# Side-chain replacements in a minibinder against ribosomal protein uL23

The target was large ribosomal subunit protein uL23 from Planctomycetota.

Target sequence: MEAIHVIRKPLLTEKGAAQAEHNRYVFEVDKRARKDEIKRAIQEIYGVRVVAVNTSIHQAGQRRTRWGIVPGKLTKKASVRLHEDDTIELF

Starting binder sequence: SRLMRLMQRYMETMFLFKVEIKMLEKLAAQGSGAAARRAKRVKRAMRRQAERDRREIAEEANQ

Predicted structure:
């Protein structure tokens, strides 16, 4: 799977206390993407070394509309930790 | 919040630039001079867009 199809977008991490550790970055990724594919994609796109990848599936918040409840779609998130000498400039 | 939406949009915009630049650099490595020149132009455009977006975010953060 090509890197452009593996990584969908970076995600803003809003929880400062949970991010006390440096060099961790969160991305939304293709639901079918495996950890090794995610690692390679990030390394290729950003030119950095990835030391760990953790993934999880989340269900987005459902919405109530006048036609009924719209269930949230499933998204896969990847937390990517980089080598201590590498960074990604997201901001 | 509007501030968070601006920051998220900025990160997505920069990601799209980075992906395009990487693709162009791959083509340039395969011998395309046109891809190499375009990659340089896209890098400059990315920097200018980043400056504009950061200014907008900073202004929103100060209101």
């Amino acid at each position: 799977m090509e890197a452009i199809h593996v990584i969908r977008k970076p995600l803003l991490t809003e929880k400062g206390a949970a991010q006390a550790e440096h060099n961790r970055y969160v991305f939304e990724v293709d639901k079918r993407a495996r950890k090794d594919e995610i690692k390679r994609a990030i390394q290729e796109i950003y030119g950095v070394r990835v030391v760990a990848v953790n993934t999880s599936i989340h269900q987005a918040g459902q919405r109530r509309t006048r036609w009924g409840i719209v269930p949230g779609k499933l998204t896969k998130k990847a937390s990517v930790r980089l080598h201590e000498d590498d960074t990604i400039e997201l901001f | 919040s509007r501030l968070m939406r601006l920051m998220q949009r900025y990160m997505e915009t920069m990601f799209l630039f980075k992906v395009e630049i990487k693709m162009l650099e791959k083509l340039a490595a395969q011998g395309s001079g046109a891809a190499a020149r375009r990659a340089k132009r896209v890098k400059r455009a990315m920097r200018r867009q980043a400056e504009r977006d950061r200014r907008e975010i900073a202004e929103e953060a100060n209101q």

All structures and binding outcomes described here were computed predictions, not measurements.

## The first helix opposite target Lys9 to Leu12

The first design combined Met11→Phe and Glu12→Asp in the binder's first helix. In the starting binder, which served as the reference, Met11 lay against target Pro10, Leu11, Leu12 and Leu90, and Glu12 formed a salt bridge with target Lys9. Per the model, the pair probably impaired recognition of the target severely. The binder could not be placed reliably, so no contacts showed how either replacement contributed.

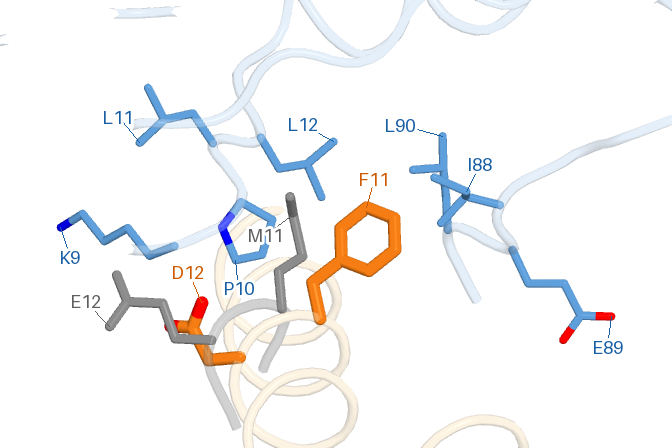
Met11→Phe and Glu12→Asp near target Lys9 to Leu12 and Leu90, with old side chains in gray, new ones in orange and target residues in blue. Each close-up shows one of several predicted models, with close polar atoms joined by dashes; the discussion ignores those that don't recur across predictions.

The next design carried Glu12→Asp alone, shortening the partner of target Lys9. In terms of predicted binding, this made the binder inferior to the reference. Asp12 still touched Lys9 but lost the salt bridge, presumably for lack of reach. The loss was smaller than with the pair, suggesting that Phe11 had added a penalty of its own.

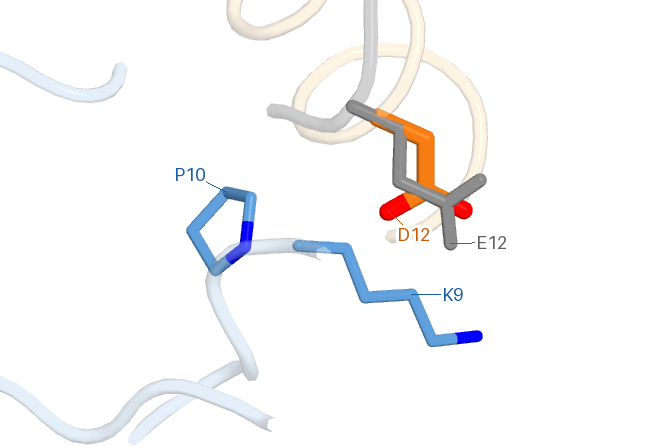
Glu12→Asp beside target Lys9 and Pro10.

Gln8→Asn was then paired with Phe15→Ala. Gln8 had hydrogen-bonded to the backbone of target Pro10 and Leu12, while Phe15 had covered target Ile7, Arg8, Lys9 and Pro10. Judged against the reference, the pair conferred greatly diminished predicted binding. No dependable arrangement of the complex emerged. A shorter amide might have missed the backbone and alanine might have left a gap, but the effects could not be separated.

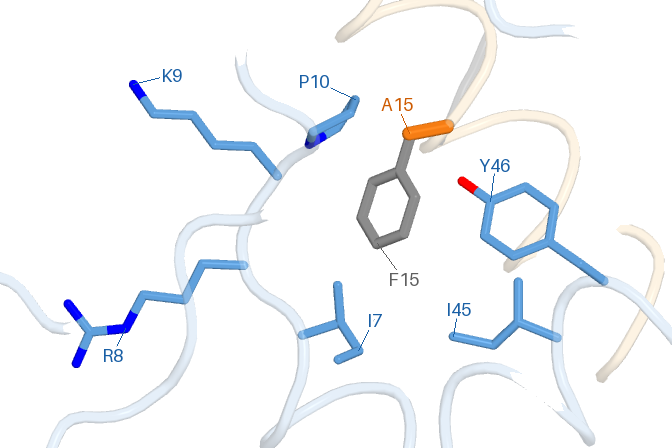
Phe15→Ala, overlaid on the reference pose, near target Ile7 to Pro10, Ile45 and Tyr46.

Glu12→Ile put a branched hydrocarbon in place of the acid that paired with target Lys9. The prediction was a large reduction in binding. The binder's position became uncertain, plausibly because isoleucine gave up the charge pairing without supplying another way to hold the target.

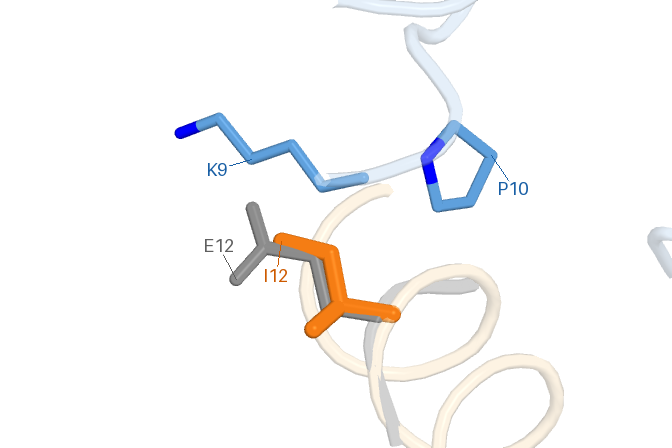
Glu12→Ile, overlaid on the reference pose, beside target Lys9 and Pro10.

Another design combined Gln8→Tyr with Met23→Glu, altering the residue bonded to the target backbone and a methionine that rested on target Ile4. Modelled engagement of the target waned sharply. No reliable complex was obtained. Losing the glutamine's hydrogen bonds or bringing a carboxylate near nonpolar Ile4 could each have contributed.

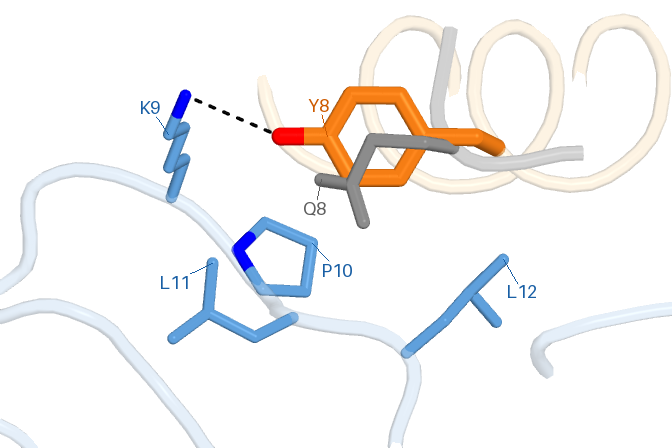
Gln8→Tyr beside target Lys9 to Leu12.

Met11→Leu and Phe15→Tyr together changed the side chains that spanned target Ile7 to Leu12 and reached Leu90. The binder was predicted to be far looser than the reference. Although both replacements were chemically conservative, the model found no convincing placement, and this design alone could not show which was responsible.

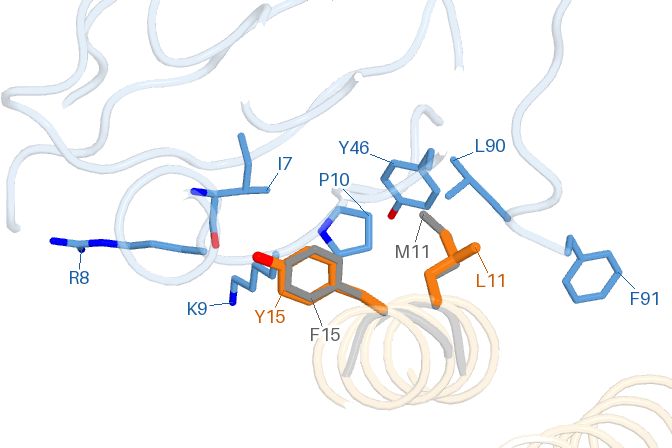
Phe15→Tyr and Met11→Leu, overlaid on the reference pose, near target Ile7 to Pro10, Tyr46, Leu90 and Phe91.

Glu12→Trp was combined with Ile57→Met in the second helix. The original residues contacted target Lys9 and Phe91, respectively. Per the model, recognition of the target probably remained intact, and the reference was kept. The binder adopted a different pose, however, with Trp12 against target Leu12 and Thr13 and Met57 lacking a consistent partner. The large ring may have offset the lost salt bridge in this new arrangement, which did not show that the bridge was dispensable in the original one.

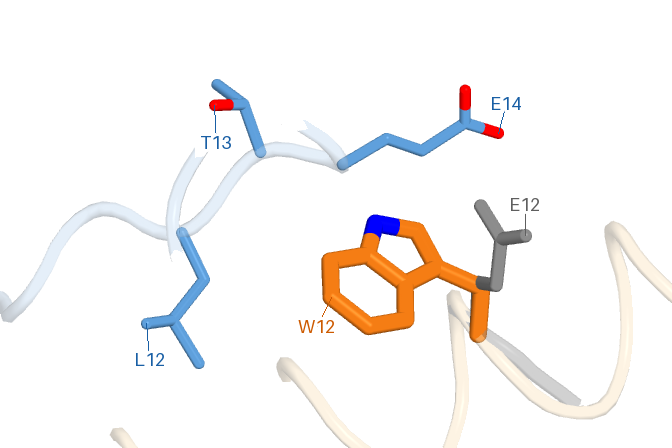
Glu12→Trp near target Leu12, Thr13 and Glu14, with the old binder overlaid on the new pose.

Met11→Leu was next made alone, at the position facing target Pro10, Leu11, Leu12 and Leu90. In terms of predicted binding, the design was on par with the reference, and it was not carried forward. Leu11 of the binder met target Leu12, Leu90 and Phe91, apparently preserving enough nonpolar contact. This tolerance pointed to Phe15→Tyr as the likely source of the earlier pair's loss, perhaps because its hydroxyl was hard to accommodate.

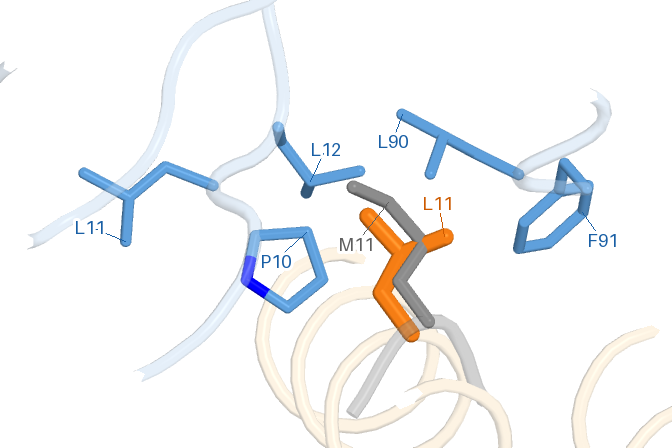
Met11→Leu among target Pro10, Leu11, Leu12, Leu90 and Phe91.

## The flanks at target Ile4 and Phe91

Met23→Arg and Asp53→Asn were introduced together. Met23 had touched target Ile4, whereas Asp53, in the second helix, had no persistent partner on the target. Judged against the reference, the pair conferred improved predicted binding, and this design became the new reference. Arg23 made no lasting contact, and Asn53 only grazed target Phe91. Binder Met7 and Met14 gained contact with Phe91 as Tyr10 lost its close fit there. Repacking around the target's C-terminal residue may have explained the gain, but neither replacement could be credited individually.

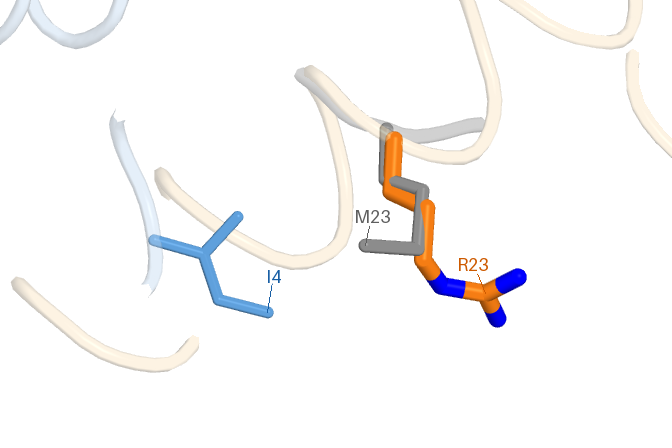
Met23→Arg near target Ile4.

On this background, Lys22→Tyr changed a first-helix residue that leaned on target Ile45. Predicted engagement of the target intensified, and the replacement was carried forward. Tyr22 lay across target Ala3, Ile4, Glu44 and Ile45 and hydrogen-bonded to Glu44, although binder Val19 lost contact with Ile45. Tyrosine probably suited this helical patch by offering a broad ring to its nonpolar residues and a hydroxyl for polar contact.

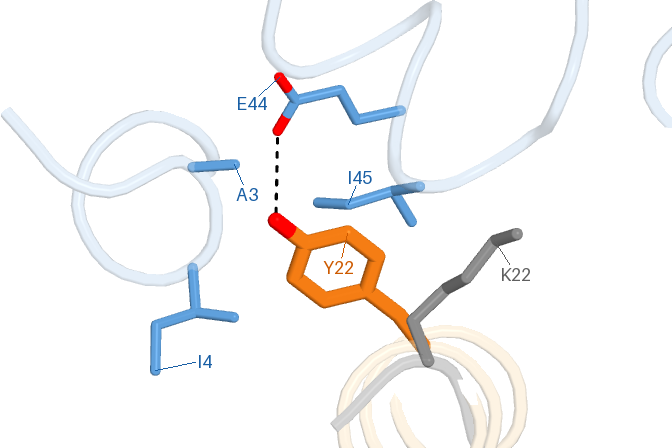
Lys22→Tyr among target Ala3, Ile4, Glu44 and Ile45.

Ala50→Met lengthened a second-helix residue that only brushed target Phe91. The prediction was essentially no effect on binding, so alanine was retained. Met50 settled against target Glu89 and Phe91, but the added contact brought no evident benefit, possibly because of the cost of ordering a flexible side chain.

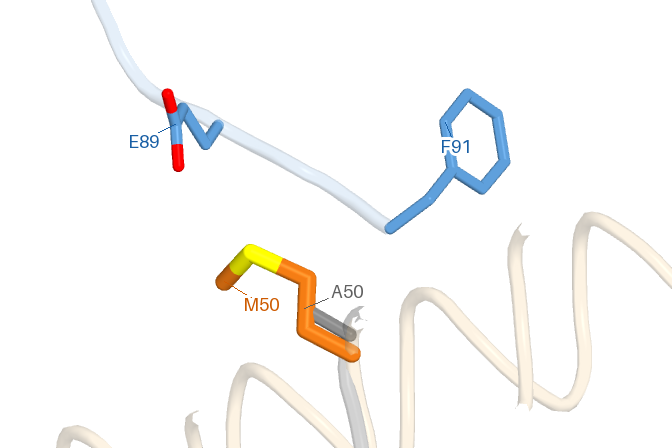
Ala50→Met beside target Glu89 and Phe91.

## The nonpolar centre around target Pro10

Phe15→Glu substituted an acid for the ring that covered target Ile7 to Pro10. Modelled engagement of the target fell steeply. Glu15 retained contact only with Pro10 and formed no salt bridge with target Arg8 or Lys9. Despite those positive charges, the site appeared to favor a nonpolar ring, consistent with the earlier designs containing alanine or tyrosine here.

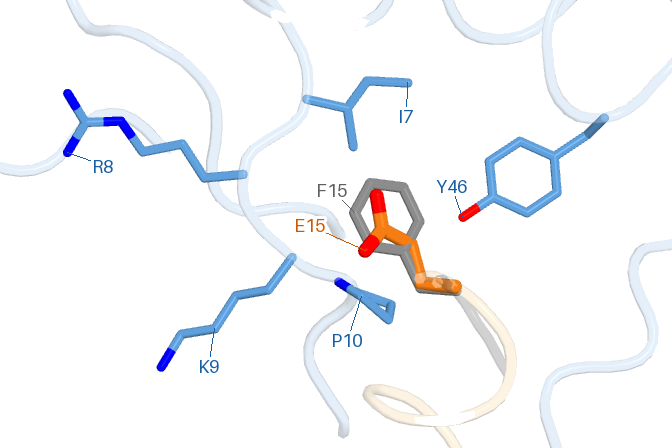
Phe15→Glu near target Ile7 to Pro10 and Tyr46.

Met11→Gln altered a side chain that now touched target Pro10, Leu11, Leu12, Leu90 and Phe91. The binder was expected to be looser than the reference. Gln11 kept all these partners except Leu11, and binder Glu12 no longer nestled against target Lys9. A polar amide was probably costly to bury among hydrophobic residues.

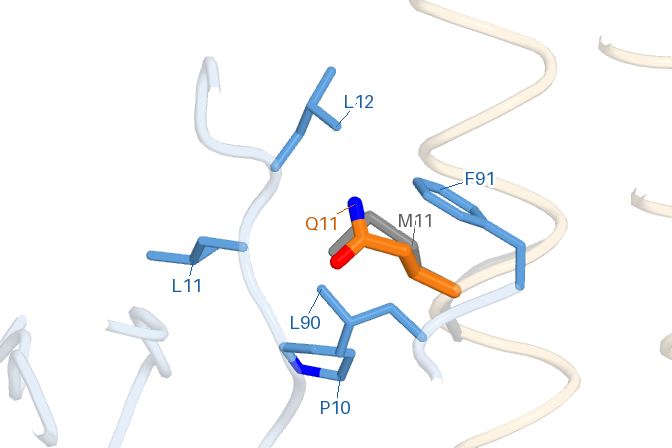
Met11→Gln among target Pro10, Leu11, Leu12, Leu90 and Phe91.

Met11→Leu was then revisited in the current reference, within the same nonpolar cluster. Per the model, it probably left recognition of the target intact, and methionine was kept. Leucine touched target Pro10, Leu12, Leu90 and Phe91, just as glutamine had. Their differing outcomes suggested that hydrophobic character mattered more than reaching target Leu11.

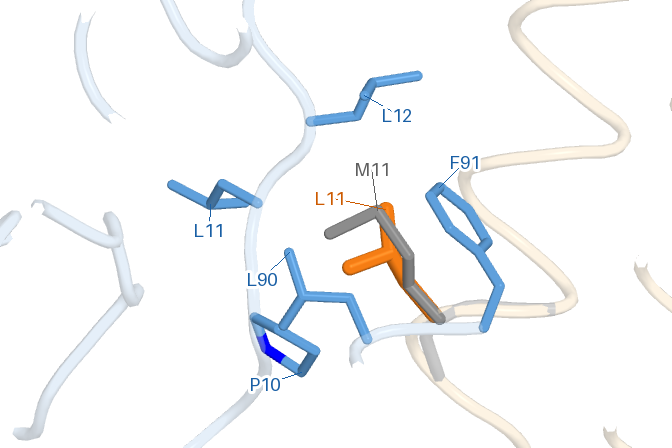
Met11→Leu beside target Pro10 to Leu12, Leu90 and Phe91.

## The target's C-terminal loop and nearby backbone

Ala50→Arg placed a long, positively charged side chain where alanine lightly touched target Phe91. In terms of predicted binding, the design matched the reference and was not adopted. Arg50 formed a salt bridge with target Glu89, hydrogen-bonded to the backbone of Glu89 and Phe91, and rested against Phe91. These favorable-looking contacts did not explain the neutral outcome, although polar bonds often do little more than replace those made with water.

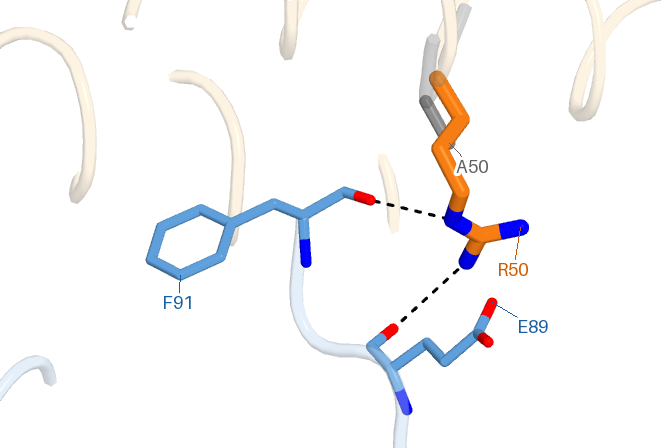
Ala50→Arg beside target Glu89 and Phe91.

Tyr10→Leu changed a first-helix residue that by now had only glancing contact with target Leu90. Judged against the reference, it conferred improved computed binding, and the design became the reference. Leu10 itself merely skimmed target Leu90 and Phe91, but binder Asn53 closed onto Phe91, while binder Arg54 lost a salt bridge with target Glu89. The benefit was possibly indirect, with the smaller side chain letting Phe91 sit better between the binder's helices.

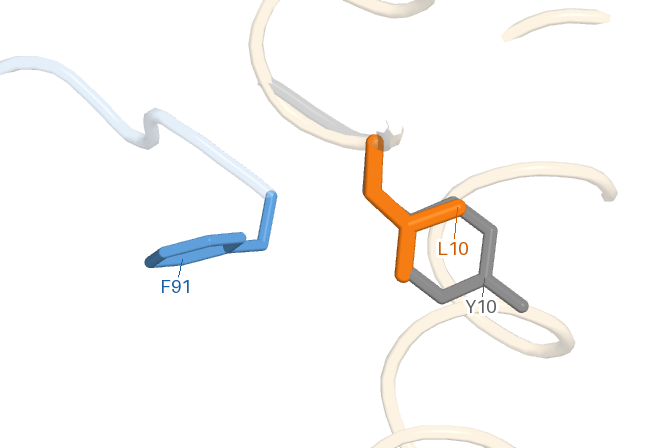
Tyr10→Leu near target Phe91.

Gln8→Leu exchanged the amide bonded to the backbone of target Pro10 and Leu12 for a hydrocarbon. The prediction was reduced binding, and glutamine was retained. Leu8 touched target Leu12, but its side chain could not form the hydrogen bonds. Binder Met7 also lost Leu12, and Glu12 lost both its contact and its salt bridge with target Lys9. Gln8 therefore seemed to align this part of the helix, in keeping with the losses in the paired designs containing Asn8 or Tyr8.

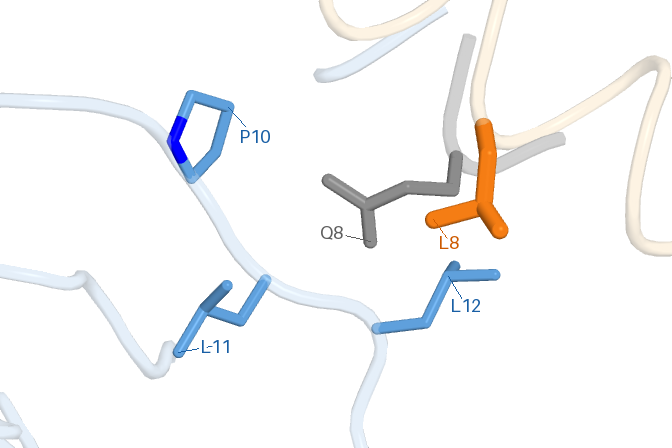
Gln8→Leu beside target Pro10, Leu11 and Leu12.

## The whole interface

The best design carried Tyr10→Leu, Lys22→Tyr, Met23→Arg and Asp53→Asn. Its predicted binding was far better than that of the starting binder, and its interface was modelled with confidence.

Final binder sequence: SRLMRLMQRLMETMFLFKVEIYRLEKLAAQGSGAAARRAKRVKRAMRRQAERNRREIAEEANQ

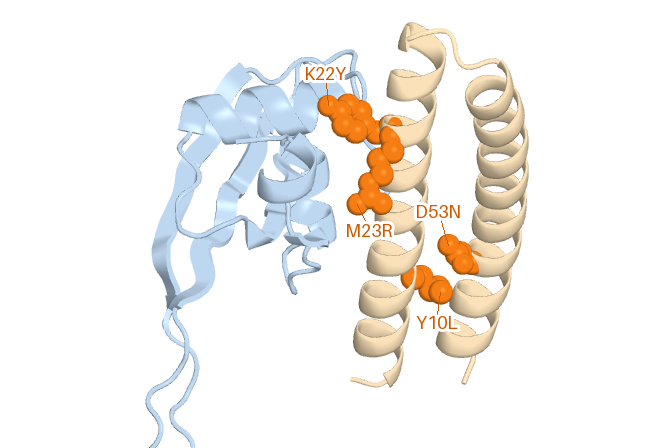
The final complex, with the target in pale blue, the binder in pale orange and side chains that differ from the start as orange spheres.

The predictions favored a first helix with a nonpolar centre: phenylalanine at binder position 15 over target Ile7 to Pro10, and methionine or leucine at 11 against target Leu12, Leu90 and Phe91. In this pose they also favored polar side chains of sufficient reach, namely Gln8 for the target backbone and Glu12 for target Lys9. On the flanks they preferred tyrosine at 22, across target Ala3, Ile4, Glu44 and Ile45, and leucine over tyrosine at 10, near where binder Met7, Met14, Asn53 and Ile57 surrounded target Phe91. Arg23 and Asn53 were supported only as a pair.

The predictions argued against polar side chains at binder positions 11 and 15, removing the amide at 8, and aspartate or isoleucine at 12. Phenylalanine at 11 and tyrosine at 15 also looked unfavorable, though only by inference from paired replacements. Longer side chains at 50 added contacts without improving predicted binding.